# Antibody Fv mutations against the Halobacillus L-amino acid N-acyltransferase YncA

Target sequence: MKIRKAKPEDVPAIAKVHVDAWLETYRGIVPDPYLNRLSYKKRERLWEENIKKYNISVIETEEDGVFGFATWDGGSSGGEYDSELSSLYILKKYHRQGAGRLLLSSTFRELKERGHRNLVVKVLSENPARYFYEKMGAEKVEEVSISVEGKRIMETIYSWKIDGREY

Starting Fv, with heavy chain (HC) and light chain (LC) each numbered sequentially: VH: EVQLVESGGGLVQPGGSLRLSCAASGLTVSNYYMSWVRQAPGKGLEWVSVFHRNGLTGNADSVKGRFTISRDNSKNTLYLQMNSLRAEDTAVYYCARESSLSPNSVWGQGTTVTVSS VL: DIQMTQSPSSLSASVGDRVTITCRASQSIGTDLNWYQQKPGKAPKLLIYAASSLQSGVPSRFSGSGSGTDFTLTISSLQPEDFAIYYCQELDFFDYDSTFGPGTKVDIK

The predicted pose of the binder on its target:
């Protein structure tokens, strides 16, 4: 498996991973009406714009192509946190093979090279991916609640310090 | 008390650029679904752009490629960079914390953009 | 892309009347529908979210109903302060776009 920067021609694959990973992850956590309305075409349009604005890494194999991606920004100027991991998605078929660690470690390396000191991620509290972030050394900062179709859903905010540590 | 205050509107020629600002107080903009919504004179509301809580953004088809939403968390401020302005972009622009999800919808007072030769 | 329509485009009514406004989505949106009131020169005000949930501080004479593609805002007894334009809006948690209906103007008779 190989990590590289996303190219515009990766948009369909990124969109497919995004939708498929949502369907695999959030059934039972968010209301089914939201999941049932997910659209590959809408996600392609989303990524056509966002691929120009953010740092996006893809992970791929020769056999299956792009099966995961991570999106991060180099920070909002002068904020409490100077970078944010907007997305980290890997198709379930490739779980438990170190792909998430590779994507996140690549992100830490790039942030360190650019002089960033921290990274934040927001994750739904019932999403088991939160435990992956904890295993990767994230510290819990805050929990917030949101309402989705009248259902209260919790979101956990984690952070990492970008110091000398390798993950 | 939660407030959103827009600024940066004005008169601009077609093809010109403006940057709108939305200063927030009583809320942290990075924790919410933040939007720009516009209203042309005598017309209805039109959604323009959103900054999602996860840091990704979306634009209406009518403004794709011309408008860019951004934020500066240190100033707790949302921005709309408007380029290649056209006469049909003439409107009052509102900043909003929107959600079908939240009983605490908040709108600013609006700032007026006029695109005219 | 979702198209939103509203009916009627305008109406005239007297204080005390029951007013019904409808909104139709071009495809199912579940209950992801908001209703807004807007008075001249003012920002929109949220009345109803999630199709039927009354926003805090909104009078109980306002109610919303519907799911899927067809939605209704009802004002059970029109008051002088209710003369405004009413908009429906489609917006969900995971989408990065939204659509407003064209509006319904409620005028004094």
């Amino acid at each position: 498996m190989k990590i590289r920067k996303a190219k515009p021609e990766d948009v369909p694959a990124i969109a497919k991973v995004h939708v498929d990973a949502w369907l695999e992850t959030y059934r039972g956590i968010v209301p089914d009406p939201y999941l049932n309305r997910l659209s590959y075409k809408k996600r392609e349009r989303l990524w056509e714009e966002n691929i120009k604005k953010y740092n996006i890494s893809v992970i791929e194999t020769e056999e299956d192509g792009v099966f995961g991606f991570a999106t991060w920004d180099g920070g909002s100027s002068g904020g409490e946190y100077d970078s944010e991991l907007s997305s980290l998605y890997i198709l379930k078929k490739y779980h438990r093979q170190g792909a998430g660690r590779l994507l996140l470690s690549s992100t830490f390396r790039e942030l360190k090279e650019r002089g960033h000191r921290n990274l934040v991620v927001k994750v739904l509290s019932e999403n088991p991916a939160r435990y992956f972030y904890e295993k990767m050394g994230a510290e819990k900062v805050e929990e917030v609640s949101i309402s989705v179709e009248g259902k209260r859903i919790m979101e956990t905010i984690y952070s990492w310090k970008i110091d000398g540590r390798e993950y | 008390e939660v407030q959103l205050v827009e600024s940066g509107g004005g008169l601009v020629q077609p093809g010109g650029s403006l940057r709108l600002s939305c200063a927030a107080s009583g809320l942290t903009v990075s924790n919410y679904y933040m939007s720009w919504v516009r209203q042309a004179p005598g017309k209805g509301l039109e959604w323009v752009s959103v900054f999602h809580r996860n840091g990704l953004t979306g634009n209406a088809d009518s403004v794709k490629g011309r408008f860019t939403i951004s934020r500066d968390n240190s100033k707790n401020t949302l921005y709309l960079q408007m380029n290649s302005l056209r006469a049909e972009d003439t409107a009052v622009y509102y900043c909003a914390r929107e959600s079908s999800l939240s009983p605490n919808s908040v709108w600013g007072q609006g700032t007026t953009v006029t695109v005219s030769s | 892309d979702i198209q939103m329509t509203q009916s009627p485009s305008s109406l005239s009514a007297s204080v005390g009347d029951r007013v019904t406004i409808t909104c139709r989505a071009s495809q199912s949106i579940g209950t992801d529908l908001n209703w807004y009131q807007q008075k001249p020169g003012k920002a929109p005000k949220l009345l109803i979210y999630a199709a039927s949930s009354l926003q805090s501080g909104v009078p109980s004479r306002f109610s919303g109903s519907g799911s899927g593609t067809d939605f209704t805002l009802t004002i059970s007894s029109l008051q002088p302060e209710d003369f405004a334009i009413y908009y429906c809006q489609e917006l969900d948690f995971f989408d990065y776009d939204s659509t407003f209906g064209p509006g319904t103007k409620v005028d004094i008779k």

All structures and binding outcomes here came from computed models of the complex and were not measured.

## LC F94Y/Y96R

The predicted interface of LC F94Y/Y96R was likely on a par with that of the starting design, which remained the running best. In CDR-L3, LC F94 had packed against target W22, V30 and Y34, with a backbone hydrogen bond to R43. Tyrosine kept only the two aromatic partners. At LC 96, arginine gave up the tyrosine's packing on target L46 and merely grazed S147.

Elsewhere, LC D92 exchanged its packing and salt bridge with target R37 for a hydrogen bond to Y34, and HC T57 lost a hydrogen bond to target N50. These mostly lost contacts did not explain the level result.

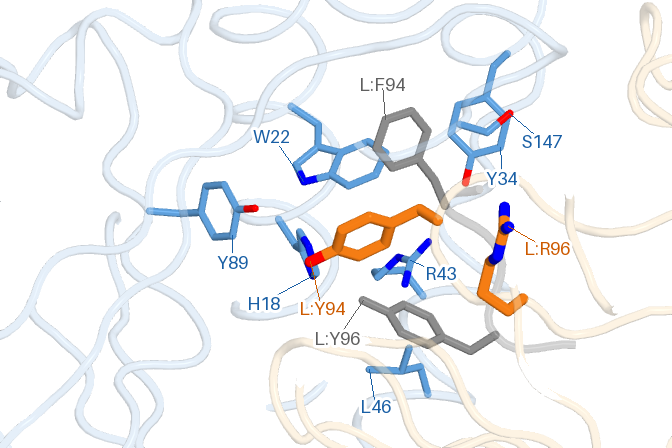
LC F94Y/Y96R near target W22, Y34, R43, L46 and S147, with old side chains in gray, new ones in orange and target residues in blue. These views use one predicted model apiece and draw its polar contacts as dashes; the text counts only contacts that most of the models share.

## HC F51Y and LC D97G

With HC F51Y and LC D97G, binding would probably be unchanged, and neither mutation was kept. HC 51, in CDR-H2, only brushed the target as either aromatic residue. Glycine at LC 97 removed a CDR-L3 salt bridge to target K42, and LC D92 stopped packing on target R37. The bridge may have been dispensable because LC D95 still paired with the same lysine.

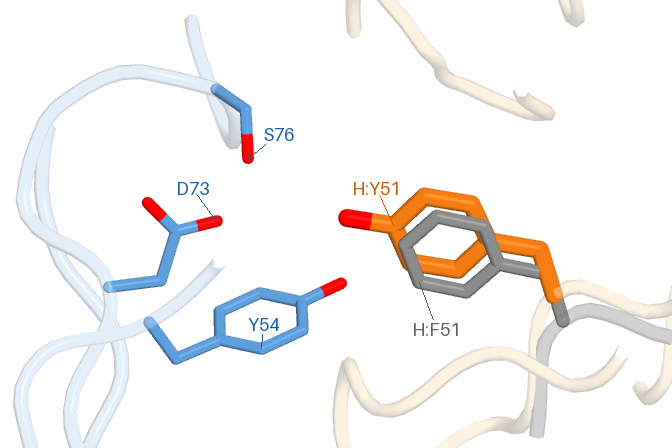
HC F51Y beside target Y54, D73 and S76.

## HC G58N and LC D95N

With HC G58N and LC D95N, the Fv was expected to bind more tightly, and this mutant became the running best. The CDR-H2 glycine had hardly reached target E49, whereas asparagine packed on the helical L46. In CDR-L3, LC N95 gave up the aspartate's salt bridge to target K42 but still packed against that lysine, and it added a hydrogen bond to the backbone of R37.

An amide can donate a hydrogen bond to a backbone carbonyl, which a charged carboxylate cannot. Either this or the added packing could have accounted for the gain.

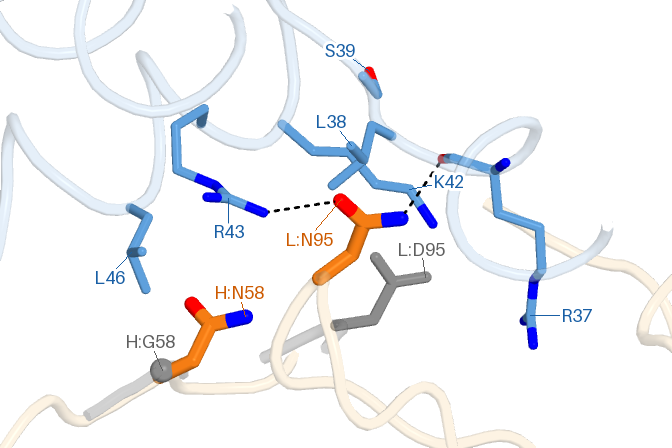
LC D95N and HC G58N with target R37, L38, S39, K42, R43 and L46.

## HC N54Y/T57I

The predicted effect of HC N54Y/T57I was favorable, and both CDR-H2 mutations joined the running best. HC N54 had made only glancing contact with target E84 and S86. The longer tyrosine reached the strand residues K122 and E155, packing on both and hydrogen bonding to the glutamate.

HC I57 kept the backbone hydrogen bond to target N50 but replaced the threonine's side-chain hydrogen bonds to N50 and K53 with packing on K53. Both mutations thus made use of a lysine, whose long hydrocarbon stem can accommodate a nonpolar neighbor, though their separate contributions were unresolved.

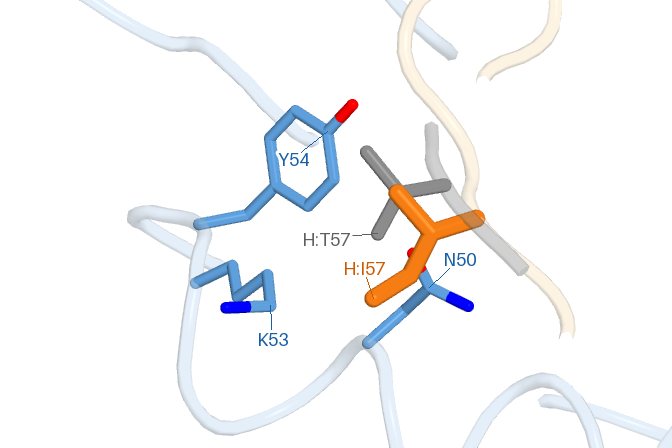
HC T57I next to target N50, K53 and Y54.

## HC N58D/S100D

Were the Fv to take on HC N58D/S100D, the predicted result would be weaker binding, so the running best stood. HC D58 still packed on target L46, but it put a charge against a hydrophobic side chain. In CDR-H3, HC S100 had formed a backbone-to-backbone hydrogen bond with the strand residue S147 of the target, while aspartate held no stable contact. Both new acids lay in regions near target glutamates, E49 and E149, so repulsion may also have contributed.

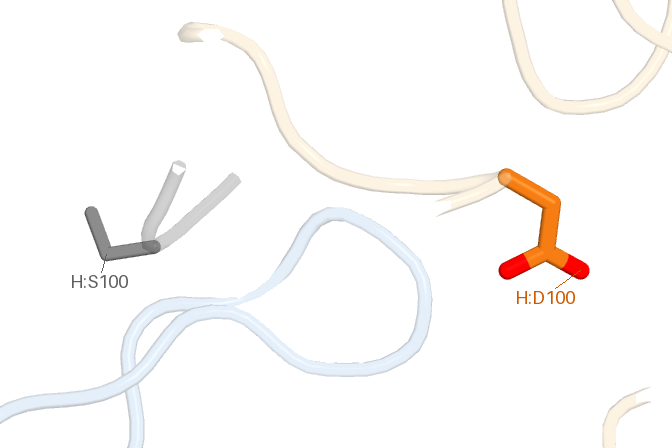
HC S100D, with the old binder laid onto the new pose and no target residue near enough to be drawn.

## HC L56Y/N59R

The computed interface of HC L56Y/N59R was likely poorer than that of the running best, and the pair was dropped. In CDR-H2, HC L56 had packed among target W47, N50 and Y54, with a backbone hydrogen bond to the last. Tyrosine lost that bond but kept the packing, extended it to S86 and hydrogen bonded to S87. HC R59 turned a hydrogen bond with target E49 into a salt bridge with packing.

HC Y54 also gained a backbone hydrogen bond to target S86, and HC K64 no longer sat close to the like-charged target R45. The contacts looked richer and did not account for the decline.

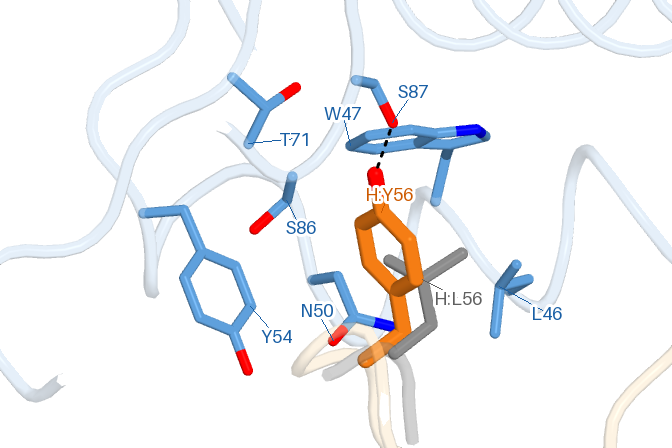
HC L56Y among target L46, W47, N50, Y54, S86 and S87.

## HC N31D/Y54I

With HC N31D/Y54I, binding would probably be severely compromised, and the running best was retained. HC N31, in CDR-H1, had hydrogen bonded to target K122, but aspartate made no lasting contact despite its complementary charge. Isoleucine at HC 54 lost the tyrosine's contacts with target K122 and E155 and only skimmed S86. Losing two holds on K122 at once plausibly outweighed the new packing of HC L101 on target E149.

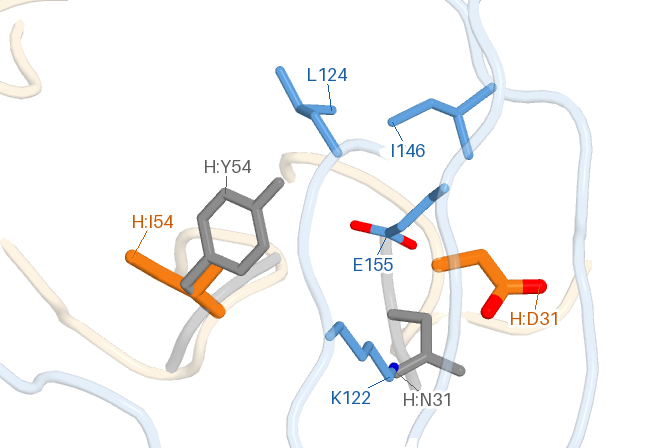
HC Y54I/N31D near target K122, L124, I146 and E155.

## HC L56N/S100N and LC Y96V

Carrying HC L56N/S100N and LC Y96V, the Fv was expected to bind much less tightly, and the mutant was set aside. HC N56 preserved the backbone hydrogen bond to target Y54, but it packed on L46 in place of W47, N50 and Y54. A polar amide was probably a poor substitute for leucine between two aromatic rings.

HC N100 lost the backbone pairing with target S147, while LC V96 still packed on target L46. New contacts from LC F93 and LC F94 to target Y34, and from LC F94 to R43, did not make up the difference.

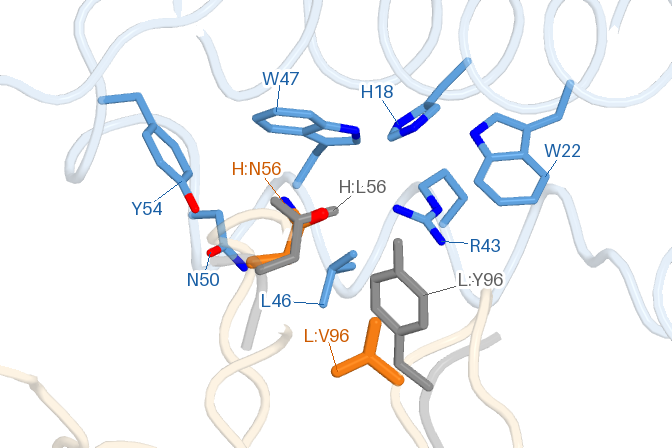
HC L56N and LC Y96V with target W22, R43, L46, W47, N50 and Y54.

## HC I57L and LC L91D/N95P

The modelled effect of HC I57L with LC L91D/N95P was strongly detrimental, and none was carried forward. The complex could not be placed reliably, so the new contacts were unknown. Previously, HC I57 had engaged target N50 and K53, LC L91 had grazed target R37, and LC N95 had bonded to the R37 backbone while packing on K42. Proline lacks the side-chain amide and restricts the backbone, so it may have distorted CDR-L3, but the other two mutations could not be cleared.

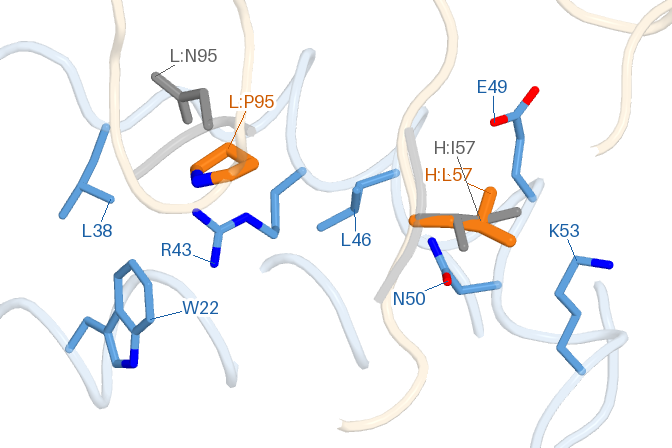
HC I57L and LC N95P, laid onto the earlier design's pose, near target W22, L38, R43, L46, N50 and K53.

## HC Y54G and LC D32E

Adopting HC Y54G and LC D32E was predicted to cost binding, leaving the running best in place. Glycine gave up the HC 54 contacts with target K122 and E155 and lay only loosely against target Y54 and S86. In CDR-L1, LC E32 retained the packing on target Y34 and the salt bridge to R37, while shedding both packing and a like-charge approach at E149. HC L101 picked up packing on that glutamate. The lost tyrosine contacts seemed the likelier cause, though they were not tested alone.

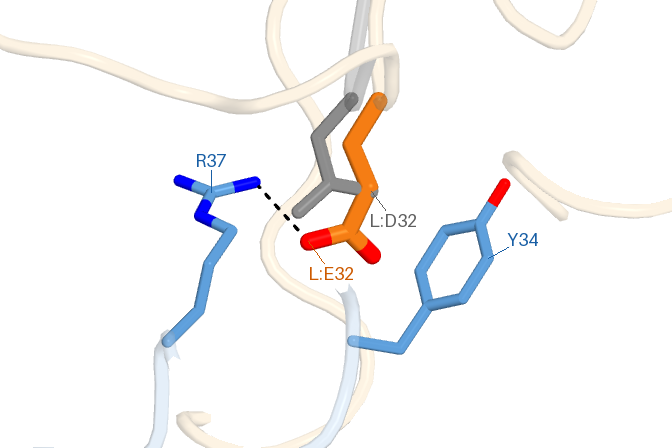
LC D32E beside target Y34 and R37, with the old binder laid onto the new pose.

## HC N58V and LC F93L

The predicted interface of HC N58V with LC F93L was likely far inferior to that of the running best, and both were discarded. Valine, which branches close to the backbone, only brushed target L46 and E49, where HC N58 had packed on L46. In CDR-L3, LC F93 had rested on the strand residue V148 of the target, and leucine found no consistent partner. Both replacements were hydrophobic, yet both lost packing, suggesting that shape and reach mattered more.

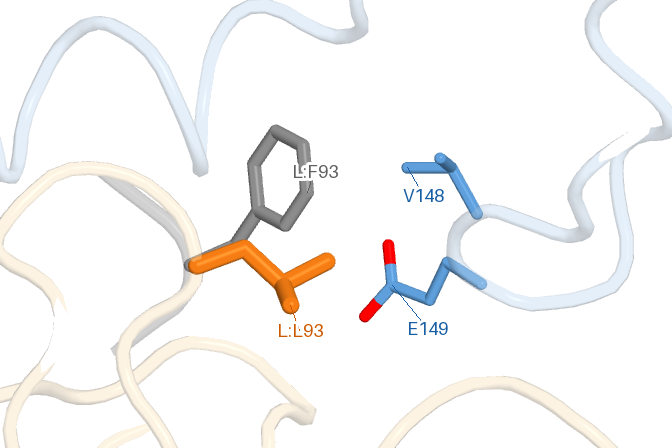
LC F93L near target V148 and E149.

## LC D32I/F94Q

With LC D32I/F94Q, binding would probably be weakened, so the mutant was not kept. LC I32 packed only on target E149, ending the like-charge approach but sacrificing the R37 salt bridge and Y34 packing. LC Q94 kept the phenylalanine's contacts with target W22, Y34, L38 and R43, though a polar amide may suit that largely nonpolar patch less well. Added packing by HC L101 on target S147 and by LC F93 on target Y34 did not compensate.

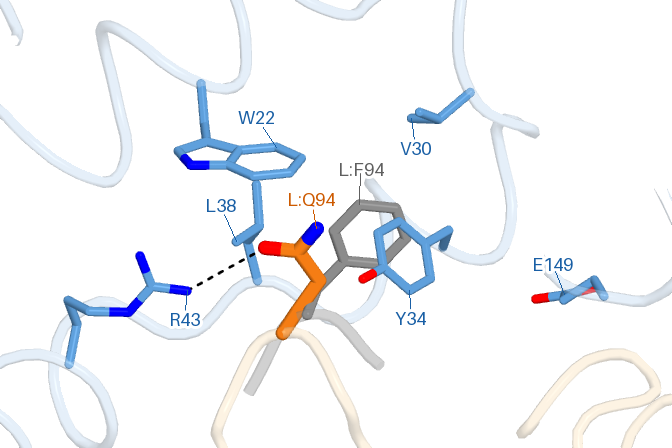
LC F94Q among target W22, V30, Y34, L38 and R43.

## HC Y54F and LC N95Y

With HC Y54F and LC N95Y, the Fv was expected to bind less tightly, and the running best was unchanged. Lacking the hydroxyl that could bond to target E155, HC F54 left K122 and E155 and packed on W22. LC Y95 lost the asparagine's contacts with target R37 and K42 without forming steady new ones.

The disturbance appeared to spread along CDR-L3. LC D92 lost its packing and salt bridge with target R37, and LC F94 lost its backbone bond to target R43, although LC D92 and LC Y96 gained packing on target Y34 and R43, respectively.

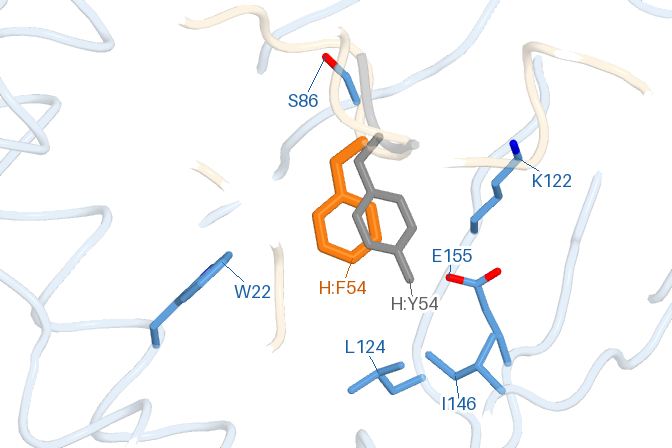
HC Y54F with target W22, S86, K122 and E155.

## HC Y54D/L101S and LC F93Y

The predicted effect of HC Y54D/L101S with LC F93Y was favorable, making this mutant the running best. HC D54 surrendered the contacts with target K122 and E155 and only lightly touched W22, Y54 and S86, so tyrosine was not indispensable there.

In CDR-H3, HC L101 had made a backbone hydrogen bond to target S147. Serine instead bonded to the loop backbone at E149 and G150, and it both packed on and bonded to the E149 side chain. HC S100 added two hydrogen bonds to the same glutamate, and LC Y93 extended its packing from target V148 to E149. A small hydroxyl side chain suits an acidic loop with accessible backbone, so this network plausibly offset the loss at HC 54, although no mutation was isolated.

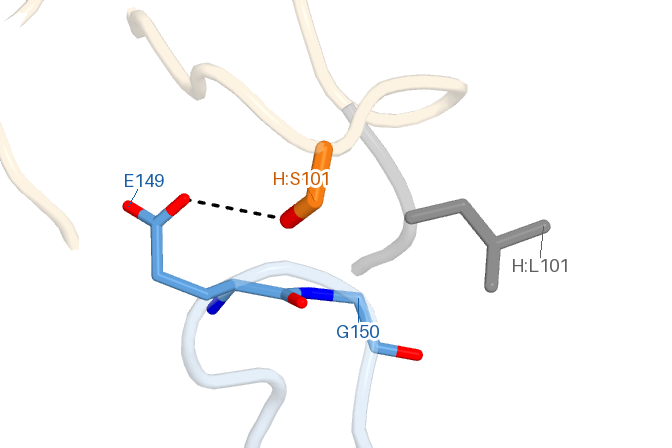
HC L101S against target E149 and G150, with the old binder laid onto the new pose.

## The best design and what the target favored

The best design carried HC N54D/T57I/G58N/L101S and LC F93Y/D95N. Its modelled interface was confident, and it was predicted to bind far better than the starting Fv.

Final sequence: VH: EVQLVESGGGLVQPGGSLRLSCAASGLTVSNYYMSWVRQAPGKGLEWVSVFHRDGLINNADSVKGRFTISRDNSKNTLYLQMNSLRAEDTAVYYCARESSSSPNSVWGQGTTVTVSS VL: DIQMTQSPSSLSASVGDRVTITCRASQSIGTDLNWYQQKPGKAPKLLIYAASSLQSGVPSRFSGSGSGTDFTLTISSLQPEDFAIYYCQELDYFNYDSTFGPGTKVDIK

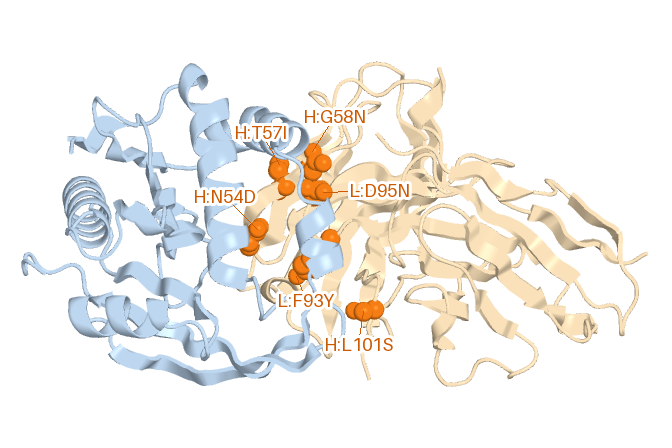
The whole final complex, with the target in pale blue, the binder in pale orange and side chains that differ from the start as orange spheres.

Because mutations always came in groups, the preferences at single positions remained inferences. On the target's helical surface around L46, W47, N50 and K53, the predictions favored leucine at HC 56, isoleucine at HC 57 and asparagine at HC 58 and HC 59. An aromatic residue at LC 94 suited target W22 and Y34. The basic R37 and K42 were served by acids at LC 32 and LC 92, alongside a neutral amide at LC 95 that could bond to the target backbone.

Around target V148, E149 and G150, the predictions favored serines at HC 100 and HC 101 and an aromatic ring at LC 93. HC 54 was less settled, since tyrosine and aspartate each appeared in an improved mutant, while isoleucine, glycine and phenylalanine appeared only in poorer ones.

The predictions weighed against combinations that put tyrosine or asparagine at HC 56, aspartate or valine at HC 58, a larger residue at HC 100, or proline or tyrosine at LC 95. They also disfavored those that removed the acid at LC 32 or the rings at LC 93 and LC 94. An added salt bridge was no assurance of better predicted binding, and the favored designs combined close packing with hydrogen bonds to the target backbone.